# Tuning a minibinder against YbeY

The target is the rRNA maturation RNase YbeY from the Parcubacteria group.

Target sequence: MTEAKKLKETKKFVERVLGILKKRNETVDVYFVNDKEMKQMYGKATNVLAYSEPEDVPHPETRKKFLGEIYLNPGYIKKRGEDIEYLAMHGLLHLLGYNHEKRKDRMRMEIMEEWALKNVRTKS

Starting binder sequence: SREREIAELRRQIQAAEVRKEIAKRNSELRREEGDPDADAEFARIKAYLDRKLAILRAELRAVERQ

The predicted pose of the binder on its target:
């Protein structure tokens, strides 16, 4: 599978997660990057980065609310045996306002991640 | 410290520059695949990042003059 096709499939997965979460008027940009690009952005290679987009940026091309951007490093993810769809969803939940600071939010986030992965994957 | 502030601004400038290049590369791939939204979405993210870069560069110059 080409990187471009895998990126398109990952974007579709993210859109399906948004649908399951009843956030159909919201969207994100998803990009694949390599270690070099991620080091240039973040200072080291890692698996996923998410950047929130300010609300005051004009979006004349769509009526959807852009939440921001998710950057995934598929080479890094593969080398560590990690799950790219899980990481894409993890980044999405951060952009939706979930965080790890409170134990309740952390547990809810993990439950939603497992539920969404199960539901999206069994329907595809 | 002033040195830490300068270093942080430079990291943010570099990150925003790299994000623009990634968005440009992504837009080119999407256009090749016939995605009708590619140009408009790139224009949107480019405009945001160019504004952010202008602000960051102005802040960096101001800190360097202190």
């Amino acid at each position: 599978m080409t990187e471009a096709k895998k990126l398109k499939e990952t974007k579709k997965f993210v859109e399906r997660v948004l649908g399951i979460l009843k956030k159909r008027n919201e969207t994100v940009d998803v990009y694949f990057v390599n270690d070099k690009e991620m080091k240039q952005m973040y200072g080291k290679a890692t698996n996923v980065l998410a950047y929130s987009e300010p609300e005051d940026v004009p979006h004349p091309e769509t009526r959807k609310k852009f939440l921001g951007e998710i950057y995934l490093n598929p080479g890094y993810i593969k080398k560590r045996g990690e799950d790219i769809e899980y990481l894409a969803m993890h980044g999405l939940l951060h952009l939706l306002g979930y965080n790890h600071e409170k134990r309740k939010d952390r547990m809810r986030m993990e439950i939603m991640e497992e539920w969404a992965l199960k539901n999206v994957r069994t329907k595809s | 410290s002033r040195e830490r502030e300068i270093a942080e601004l430079r990291r943010q400038i570099q990150a925003a520059e790299v994000r623009k290049e990634i968005a440009k590369r992504n837009s080119e791939l999407r256009r090749e695949e016939g995605d009708p939204d590619a140009d408009a979405e790139f224009a949107r993210i480019k405009a945001y990042l160019d504004r952010k870069l202008a602000i960051l560069r102005a802040e960096l110059r101001a800190v360097e003059r202190q």

Every structure and binding effect here is a computational prediction, not a measurement.

## Round 1: isoleucine 45 to valine

What happens to predicted binding in the Val45 variant?

Result: It likely stays put, so the starting design remains the parent, the best design so far. In the binder's second helix, Ile45 rests against target Glu69, while the shorter valine only grazes Asp29, Tyr31 and Glu69. That contact seems to contribute little.

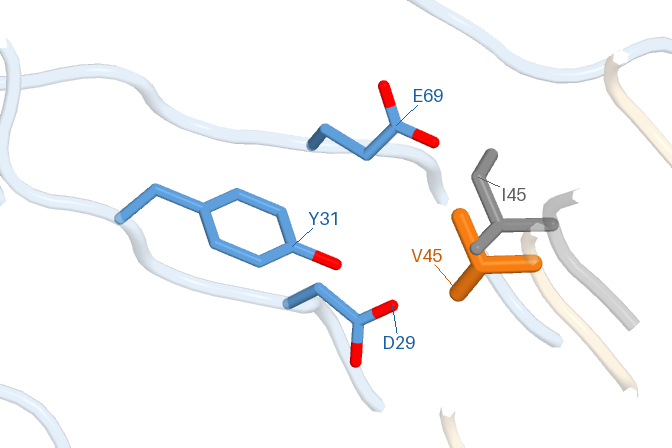
Isoleucine 45 to valine near target Asp29, Tyr31 and Glu69, with the old side chain gray, the new one orange and target residues blue. Dashes in these pictures mark polar contacts in a single prediction; the description keeps to bonds found in a majority of the models.

## Round 2: valine 18 to alanine, alanine 23 to lysine, asparagine 26 to valine

Do these first-helix mutations do anything to predicted binding?

Result: Yes, they weaken it greatly, and the parent stays. Binder Val18 normally meets target Glu37, Gln40 and Met41, while Ala23 and Asn26 lie against target Tyr31. The variant has no reliable placement on the target. Lost packing or crowding by lysine could be responsible, but the effects cannot be separated.

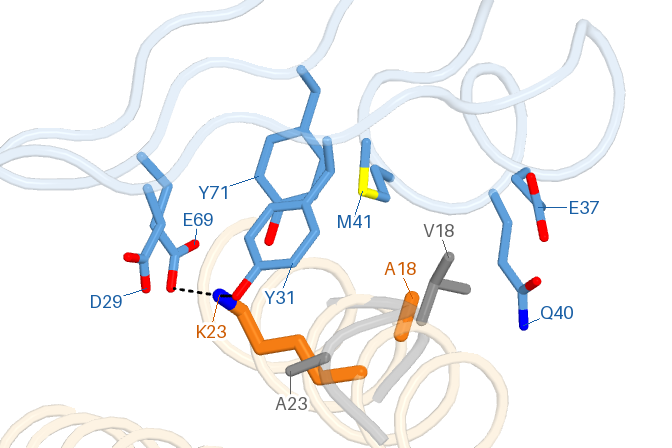
Alanine 23 to lysine and valine 18 to alanine, with target Tyr31, Glu37, Gln40 and Met41.

## Round 3: leucine 29 to valine

Does Val29 make this binder stickier in the model?

Result: Yes, it is predicted to be stickier and becomes the parent. Neither side chain at this first-helix position holds a steady contact with the target, so the contacts do not explain the gain.

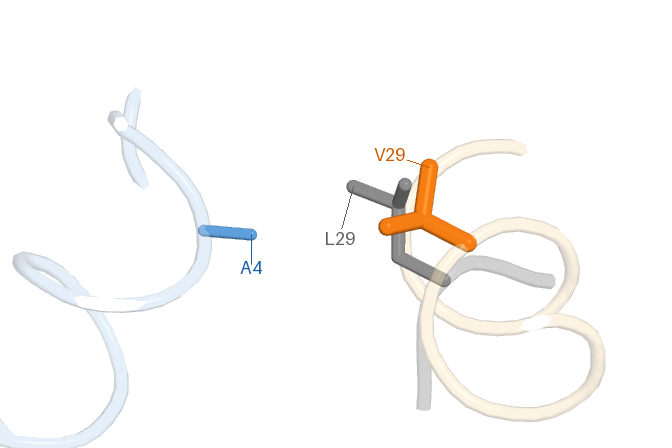
Leucine 29 to valine near target Ala4.

## Round 4: tyrosine 48 to arginine

What happens to predicted binding in the Arg48 variant?

Result: It likely goes down, and the mutation is dropped. From the second helix, Tyr48 lies against Glu53, Pro54 and Val57 in a target loop. Arginine instead meets His59 and Phe66 and forms salt bridges with Asp29 and Glu69, while binder Arg44 loses His59 and Phe66. Charge pairs near water pay a desolvation cost, so they may be a poor trade for aromatic packing.

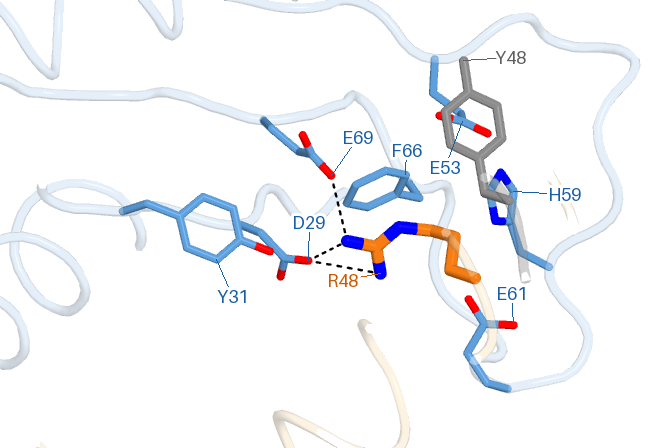
Tyrosine 48 to arginine, with target Asp29, Glu53, His59, Phe66 and Glu69.

## Round 5: isoleucine 22 to valine, arginine 30 to leucine

Does this first-helix pair do anything to predicted binding?

Result: Yes, it strengthens it greatly, giving a new parent. Val22 keeps isoleucine's contacts with target Val33, Glu37 and Tyr71 but gives up Tyr31 and Met41. Arg30 sat near the like-charged target Lys11, whereas leucine nestles against Leu7 and Lys8 in the target's N-terminal helix.

Binder Arg25 also gains a salt bridge to target Glu3, and binder Asn26 reaches Leu7 and hydrogen-bonds to the Phe32 backbone. Relieving repulsion may let the helices settle together, though neither mutation is tested alone.

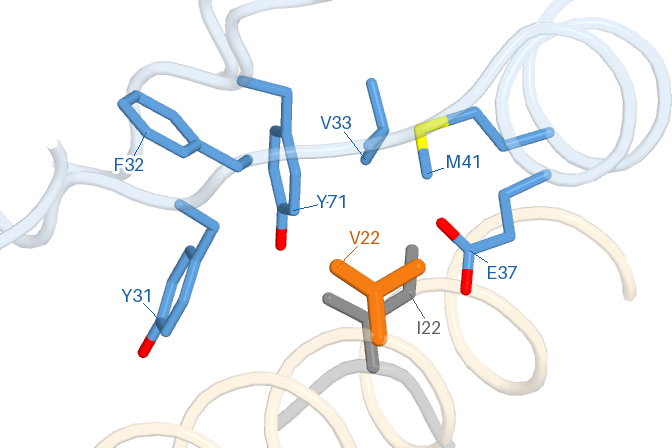
Isoleucine 22 to valine, with target Tyr31, Val33, Glu37, Met41 and Tyr71.

## Round 6: glutamine 14 to methionine, alanine 23 to arginine, leucine 49 to tyrosine

Do these mutations make the binder stickier in the model?

Result: No, it is predicted to be far less sticky, and the parent stays. In the first helix, Met14 loses glutamine's hydrogen bond to the target Gln40 backbone, while Arg23 keeps touching Tyr31 and adds salt bridges to Asp29 and Glu69. In the second, Tyr49 hydrogen-bonds to target Glu69.

However, binder Tyr48 and Arg51 lose hydrogen bonds to the target loop. The longer side chains may disturb the fit, though no single culprit is established.

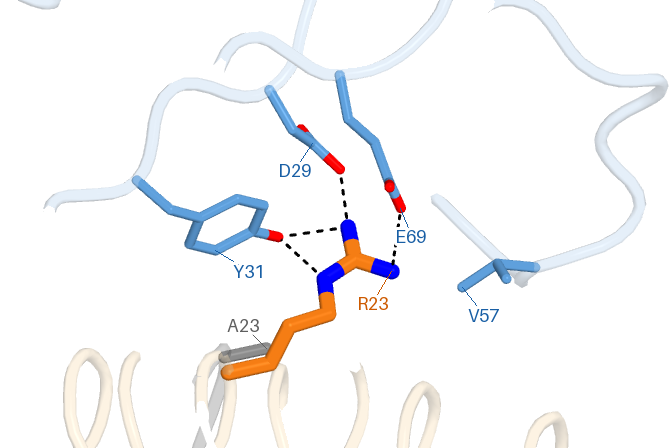
Alanine 23 to arginine, with target Asp29, Tyr31 and Glu69.

## Round 7: leucine 30 to lysine, tyrosine 48 to glycine, isoleucine 55 to tyrosine

What happens to predicted binding in this triple variant?

Result: It likely falls sharply, so nothing is kept. Lys30 brings positive charge back beside target Lys11, and the round 5 gains of binder Arg25 and Asn26 vanish. Gly48 gives up tyrosine's contacts with target Glu53, Val57, His59 and Phe66, and glycine also tends to destabilize helices. Tyr55, further along the second helix, meets target Asp56 and Val57, apparently too little to compensate.

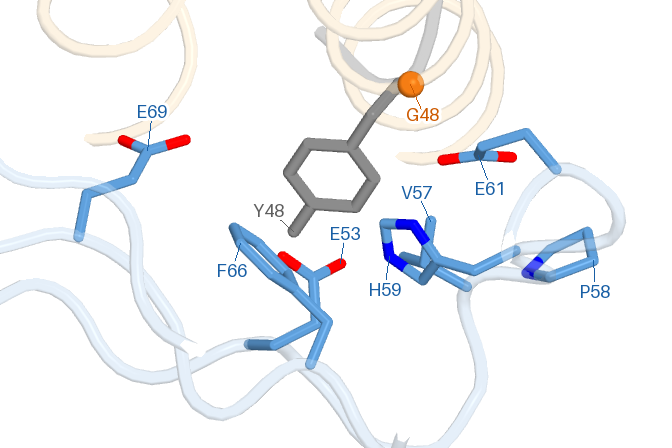
Tyrosine 48 to glycine, with target Glu53, Val57, His59 and Phe66.

## Round 8: alanine 15 to valine

Does Val15 do anything to predicted binding at all?

Result: Not really, it is neutral, and the parent stays. This first-helix valine presses against target Met41 and Tyr51, which alanine only brushes. Binder Arg19 loses Met41, however, so one contact may simply replace another.

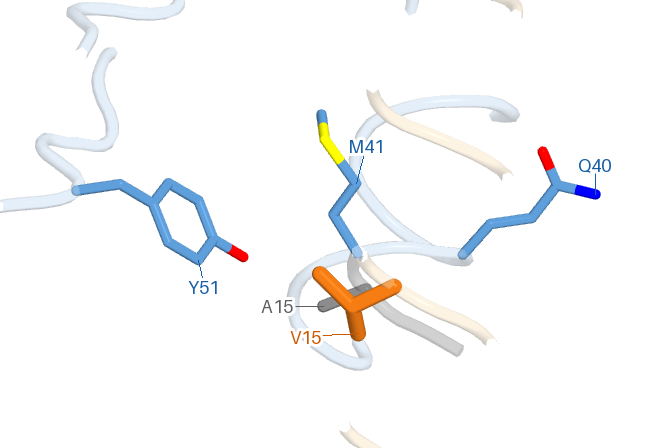
Alanine 15 to valine, with target Gln40, Met41 and Tyr51.

## Round 9: arginine 44 to aspartate

Does Asp44 make this binder stickier in the model?

Result: No, it is predicted to be less sticky and is set aside. Arg44, in the second helix, forms a salt bridge with target Asp29 and touches Glu61. Aspartate loses the bridge and puts negative charge beside Glu61. This probably outweighs a new salt bridge between binder Lys52 and target Glu53.

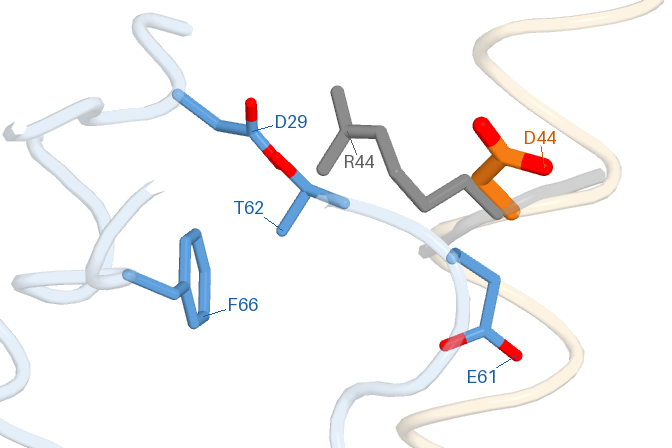
Arginine 44 to aspartate, with target Asp29, Glu61 and Phe66.

## Round 10: glutamate 33 to aspartate

What happens to predicted binding in the Asp33 variant?

Result: It likely goes up, and this becomes the parent. At the end of the first helix, aspartate keeps glutamate's contact with target Ala4 and adds a salt bridge to Lys8. Binder Val29 also reaches target Glu3. The shorter side chain seems to position the same charge better.

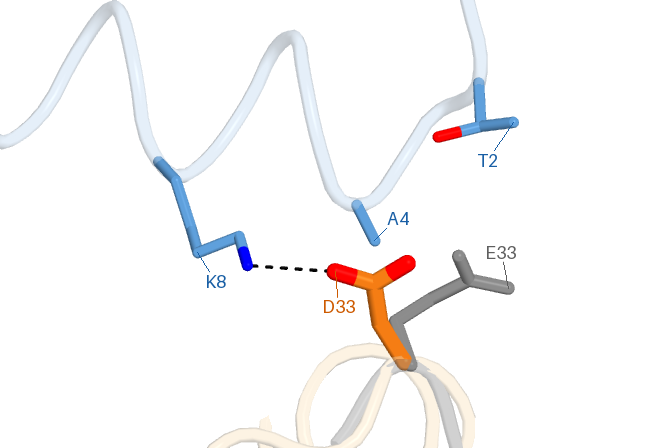
Glutamate 33 to aspartate, with target Thr2, Ala4 and Lys8.

## Round 11: valine 29 to histidine, isoleucine 45 to methionine, tyrosine 48 to glutamine

Do these mutations do anything to predicted binding?

Result: Yes, they weaken it, and the parent stays. His29 only skims target Glu3 and Ala4, where valine sat snugly. Met45 extends isoleucine's contacts to target Asp29 and Tyr31, but Gln48 loses Glu53 and Val57, and binder Arg51 leaves target Pro60. A looser hold on the loop would echo round 4, though the blame may be shared.

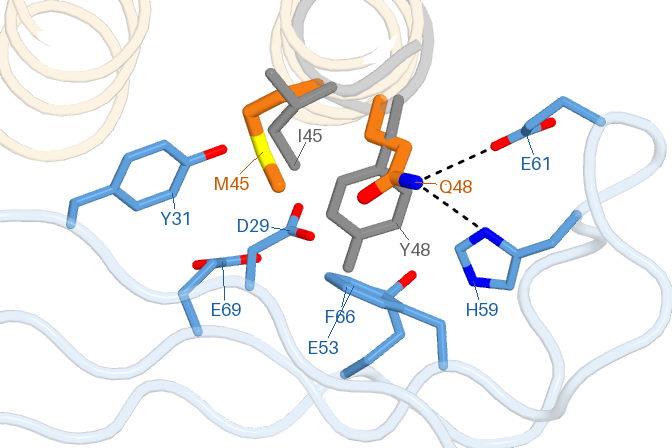
Tyrosine 48 to glutamine and isoleucine 45 to methionine, with target Asp29, Tyr31, Glu53, His59 and Phe66.

## Round 12: arginine 44 to glutamate

Does Glu44 make this binder stickier in the model?

Result: No, it is predicted to be less sticky and is dropped. Glutamate still touches target Glu61 but loses His59 and the Asp29 salt bridge, and binder Ile45 loses target Phe66. Both acids fare worse than arginine, suggesting that charge matters more than length here.

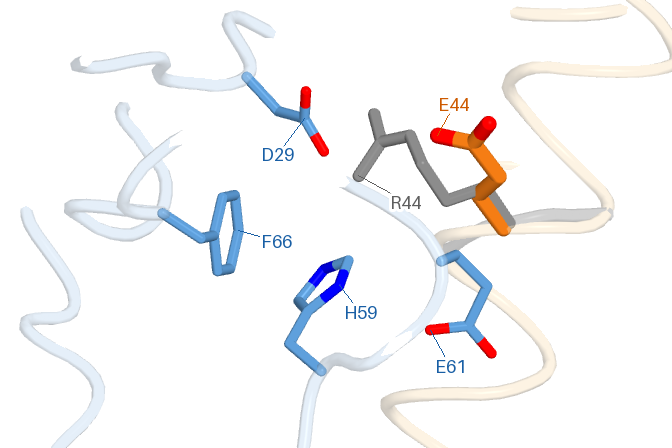
Arginine 44 to glutamate, with target Asp29, His59, Glu61 and Phe66.

## Round 13: arginine 19 to methionine, isoleucine 55 to valine

What happens to predicted binding in the Met19, Val55 variant?

Result: It likely goes down, so the parent stays. In the first helix, Met19 preserves arginine's packing against target Met41, Tyr51 and Tyr71 but cannot form its salt bridge to Glu69. Binder Ile45 also loses target Phe66 and Glu69. Position 55 only grazes the target loop either way, yet neither mutation can be blamed alone.

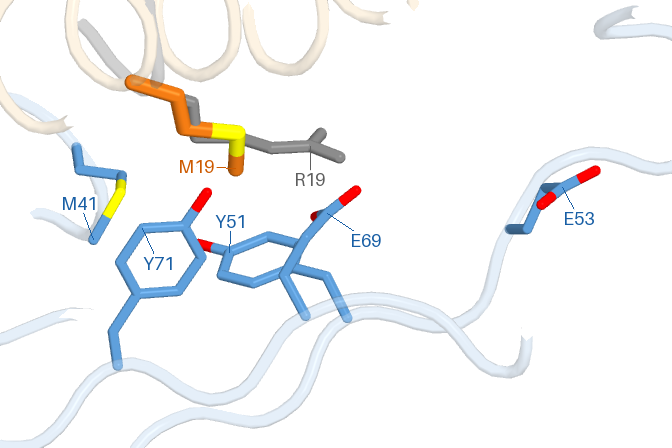
Arginine 19 to methionine, with target Met41, Tyr51, Glu69 and Tyr71.

## Round 14: aspartate 33 to serine, arginine 44 to glutamate, arginine 51 to threonine

Do these mutations do anything to predicted binding?

Result: Yes, they weaken it greatly, and none is kept. Ser33 loses the salt bridge to target Lys8, and Glu44 the one to Asp29. In the second helix, Arg51 hydrogen-bonds to the target Pro58 backbone, touches Pro60 and pairs with Glu61, whereas threonine merely rests against Pro58. Glu44 alone costs less, so the other losses probably add to it.

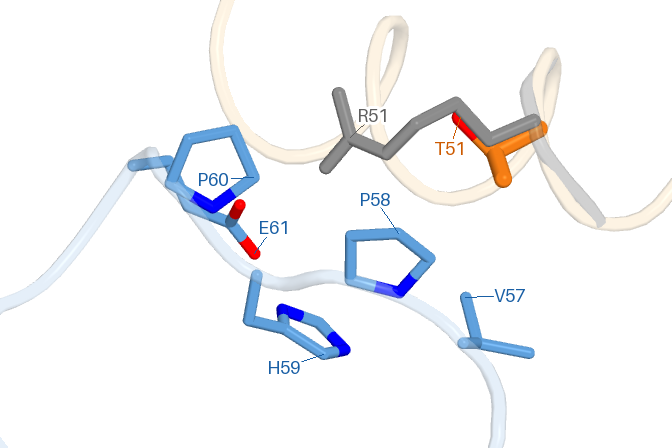
Arginine 51 to threonine, with target Pro58, Pro60 and Glu61.

## Round 15: valine 22 to tryptophan

Does Trp22 make this binder stickier in the model?

Result: No, it is predicted to be far less sticky, and the parent stays. Valine fits among target Val33, Glu37 and Tyr71, but with tryptophan no dependable binding arrangement emerges. The ring is probably too large for this space.

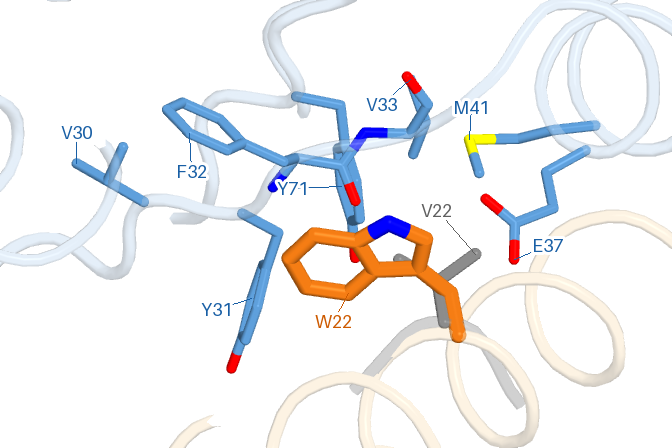
Valine 22 to tryptophan, laid onto the parent's pose, with target Tyr31, Val33, Glu37 and Tyr71.

## Round 16: arginine 19 to leucine, valine 22 to asparagine

What happens to predicted binding in the Leu19, Asn22 variant?

Result: It likely drops steeply, and both mutations are discarded. Leu19 touches target Tyr31 and Tyr71 but loses Met41, Tyr51 and the Glu69 salt bridge. Asn22 trades packing against target Val33 and Tyr71 for hydrogen bonds to Glu37 and the Phe32 backbone, while binder Arg25 loses its own bond to that backbone. A polar group may suit this largely nonpolar spot poorly, though leucine could contribute to the loss.

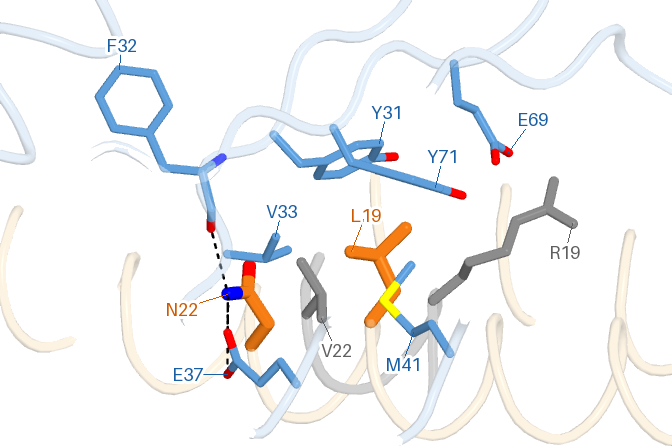
Valine 22 to asparagine and arginine 19 to leucine, with target Tyr31, Phe32, Val33, Glu37 and Tyr71.

## Round 17: arginine 19 to methionine, leucine 49 to phenylalanine, lysine 52 to tyrosine

Do these mutations do anything to predicted binding?

Result: Yes, they strengthen it, giving a new parent. Met19 again keeps target Met41, Tyr51 and Tyr71 while losing the Glu69 salt bridge. In the second helix, Phe49 lightly brushes target Tyr31, Glu69 and Tyr71, and Tyr52 lies against Pro54 and Val57, which lysine hardly reached. Met19 also features in round 13's loss, so its partners seem to matter, perhaps through the added aromatic surface.

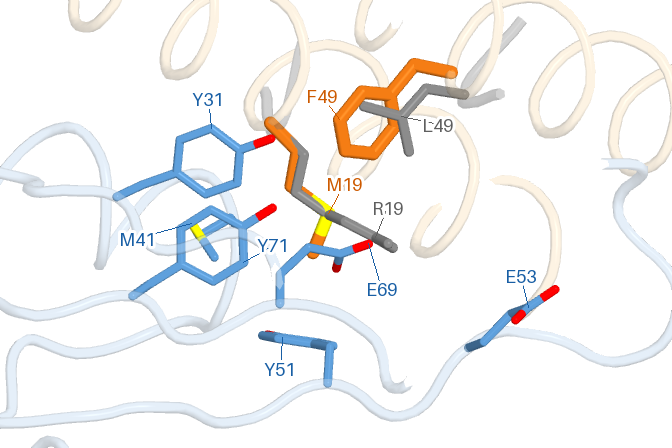
Arginine 19 to methionine and leucine 49 to phenylalanine, with target Tyr31, Met41, Tyr51, Glu69 and Tyr71.

## Round 18: leucine 30 to phenylalanine, tyrosine 48 to arginine, phenylalanine 49 to tryptophan

Do these mutations make the binder stickier in the model?

Result: No, it is predicted to be far less sticky, and the parent stays. Phe30 extends leucine's contacts to target Ala4 and Lys11, and Trp49 hydrogen-bonds to target Tyr31. Arg48 pairs with target Asp29, Glu53 and Glu69 but leaves Val57, while binder Gln14 loses its bond to the Gln40 backbone. Arg48 is unfavorable alone in round 4, and the bulkier rings may add strain.

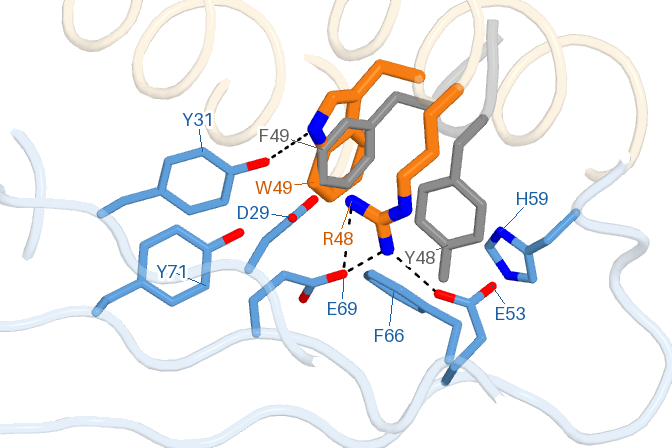
Tyrosine 48 to arginine and phenylalanine 49 to tryptophan, with target Asp29, Tyr31, Glu53 and Glu69.

## Round 19: valine 22 to lysine

What happens to predicted binding in the Lys22 variant?

Result: It likely falls sharply, and the parent stays. The binder is modelled in a different pose, with Lys22 against target Ile111 and Glu114 rather than Tyr31, Val33, Glu37 and Tyr71. The original site probably cannot accommodate a long, charged side chain.

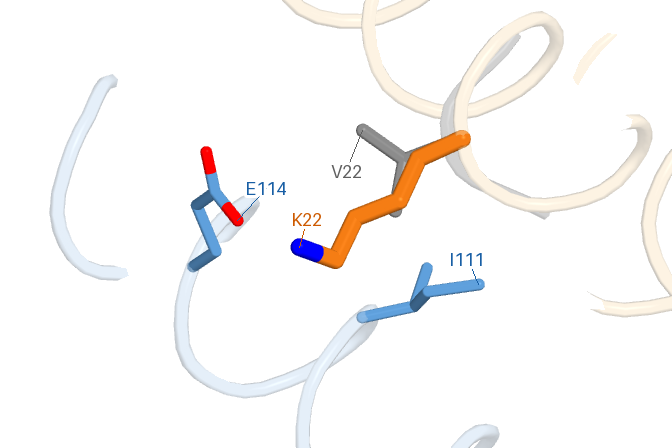
Valine 22 to lysine, with the parent laid onto the new pose, near target Ile111 and Glu114.

## What this target wants from a binder

The best design comes from round 17 and carries Met19, Val22, Val29, Leu30, Asp33, Phe49 and Tyr52. It is predicted to bind far better than the start, with a confidently modelled interface.

Final binder sequence: SREREIAELRRQIQAAEVMKEVAKRNSEVLREDGDPDADAEFARIKAYFDRYLAILRAELRAVERQ

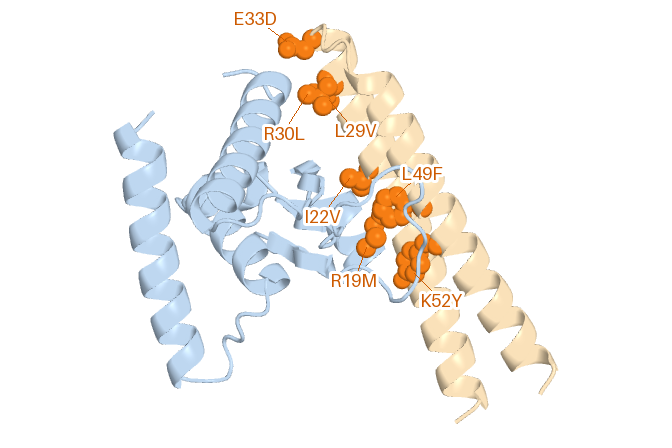
The final complex, with the target pale blue, the binder pale orange and side chains that differ from the start as orange spheres.

At the center, the predictions favor compact nonpolar side chains: binder Val22 among target Tyr31, Val33, Glu37 and Tyr71, flanked by Val18 and Ala23. Met19 covers target Met41, Tyr51 and Tyr71, but is favored only in company with Phe49 and Tyr52. Binder Gln14, Arg25 and Asn26 supply hydrogen bonds to the target backbone.

Against the target's N-terminal helix, they favor nonpolar Val29 and Leu30 on the binder, with the short, acidic Asp33 facing target Lys8. Along the target loop, they favor aromatic Tyr48 and Tyr52, with binder Arg44 and Arg51 meeting target Asp29 and Glu61.

They disfavor bulky, polar or charged residues at binder position 22, acids at 44 and loss of the ring at 48. Combinations with long basic residues at 23 or 30 also fare poorly. In these models, new salt bridges do not help when they displace good packing.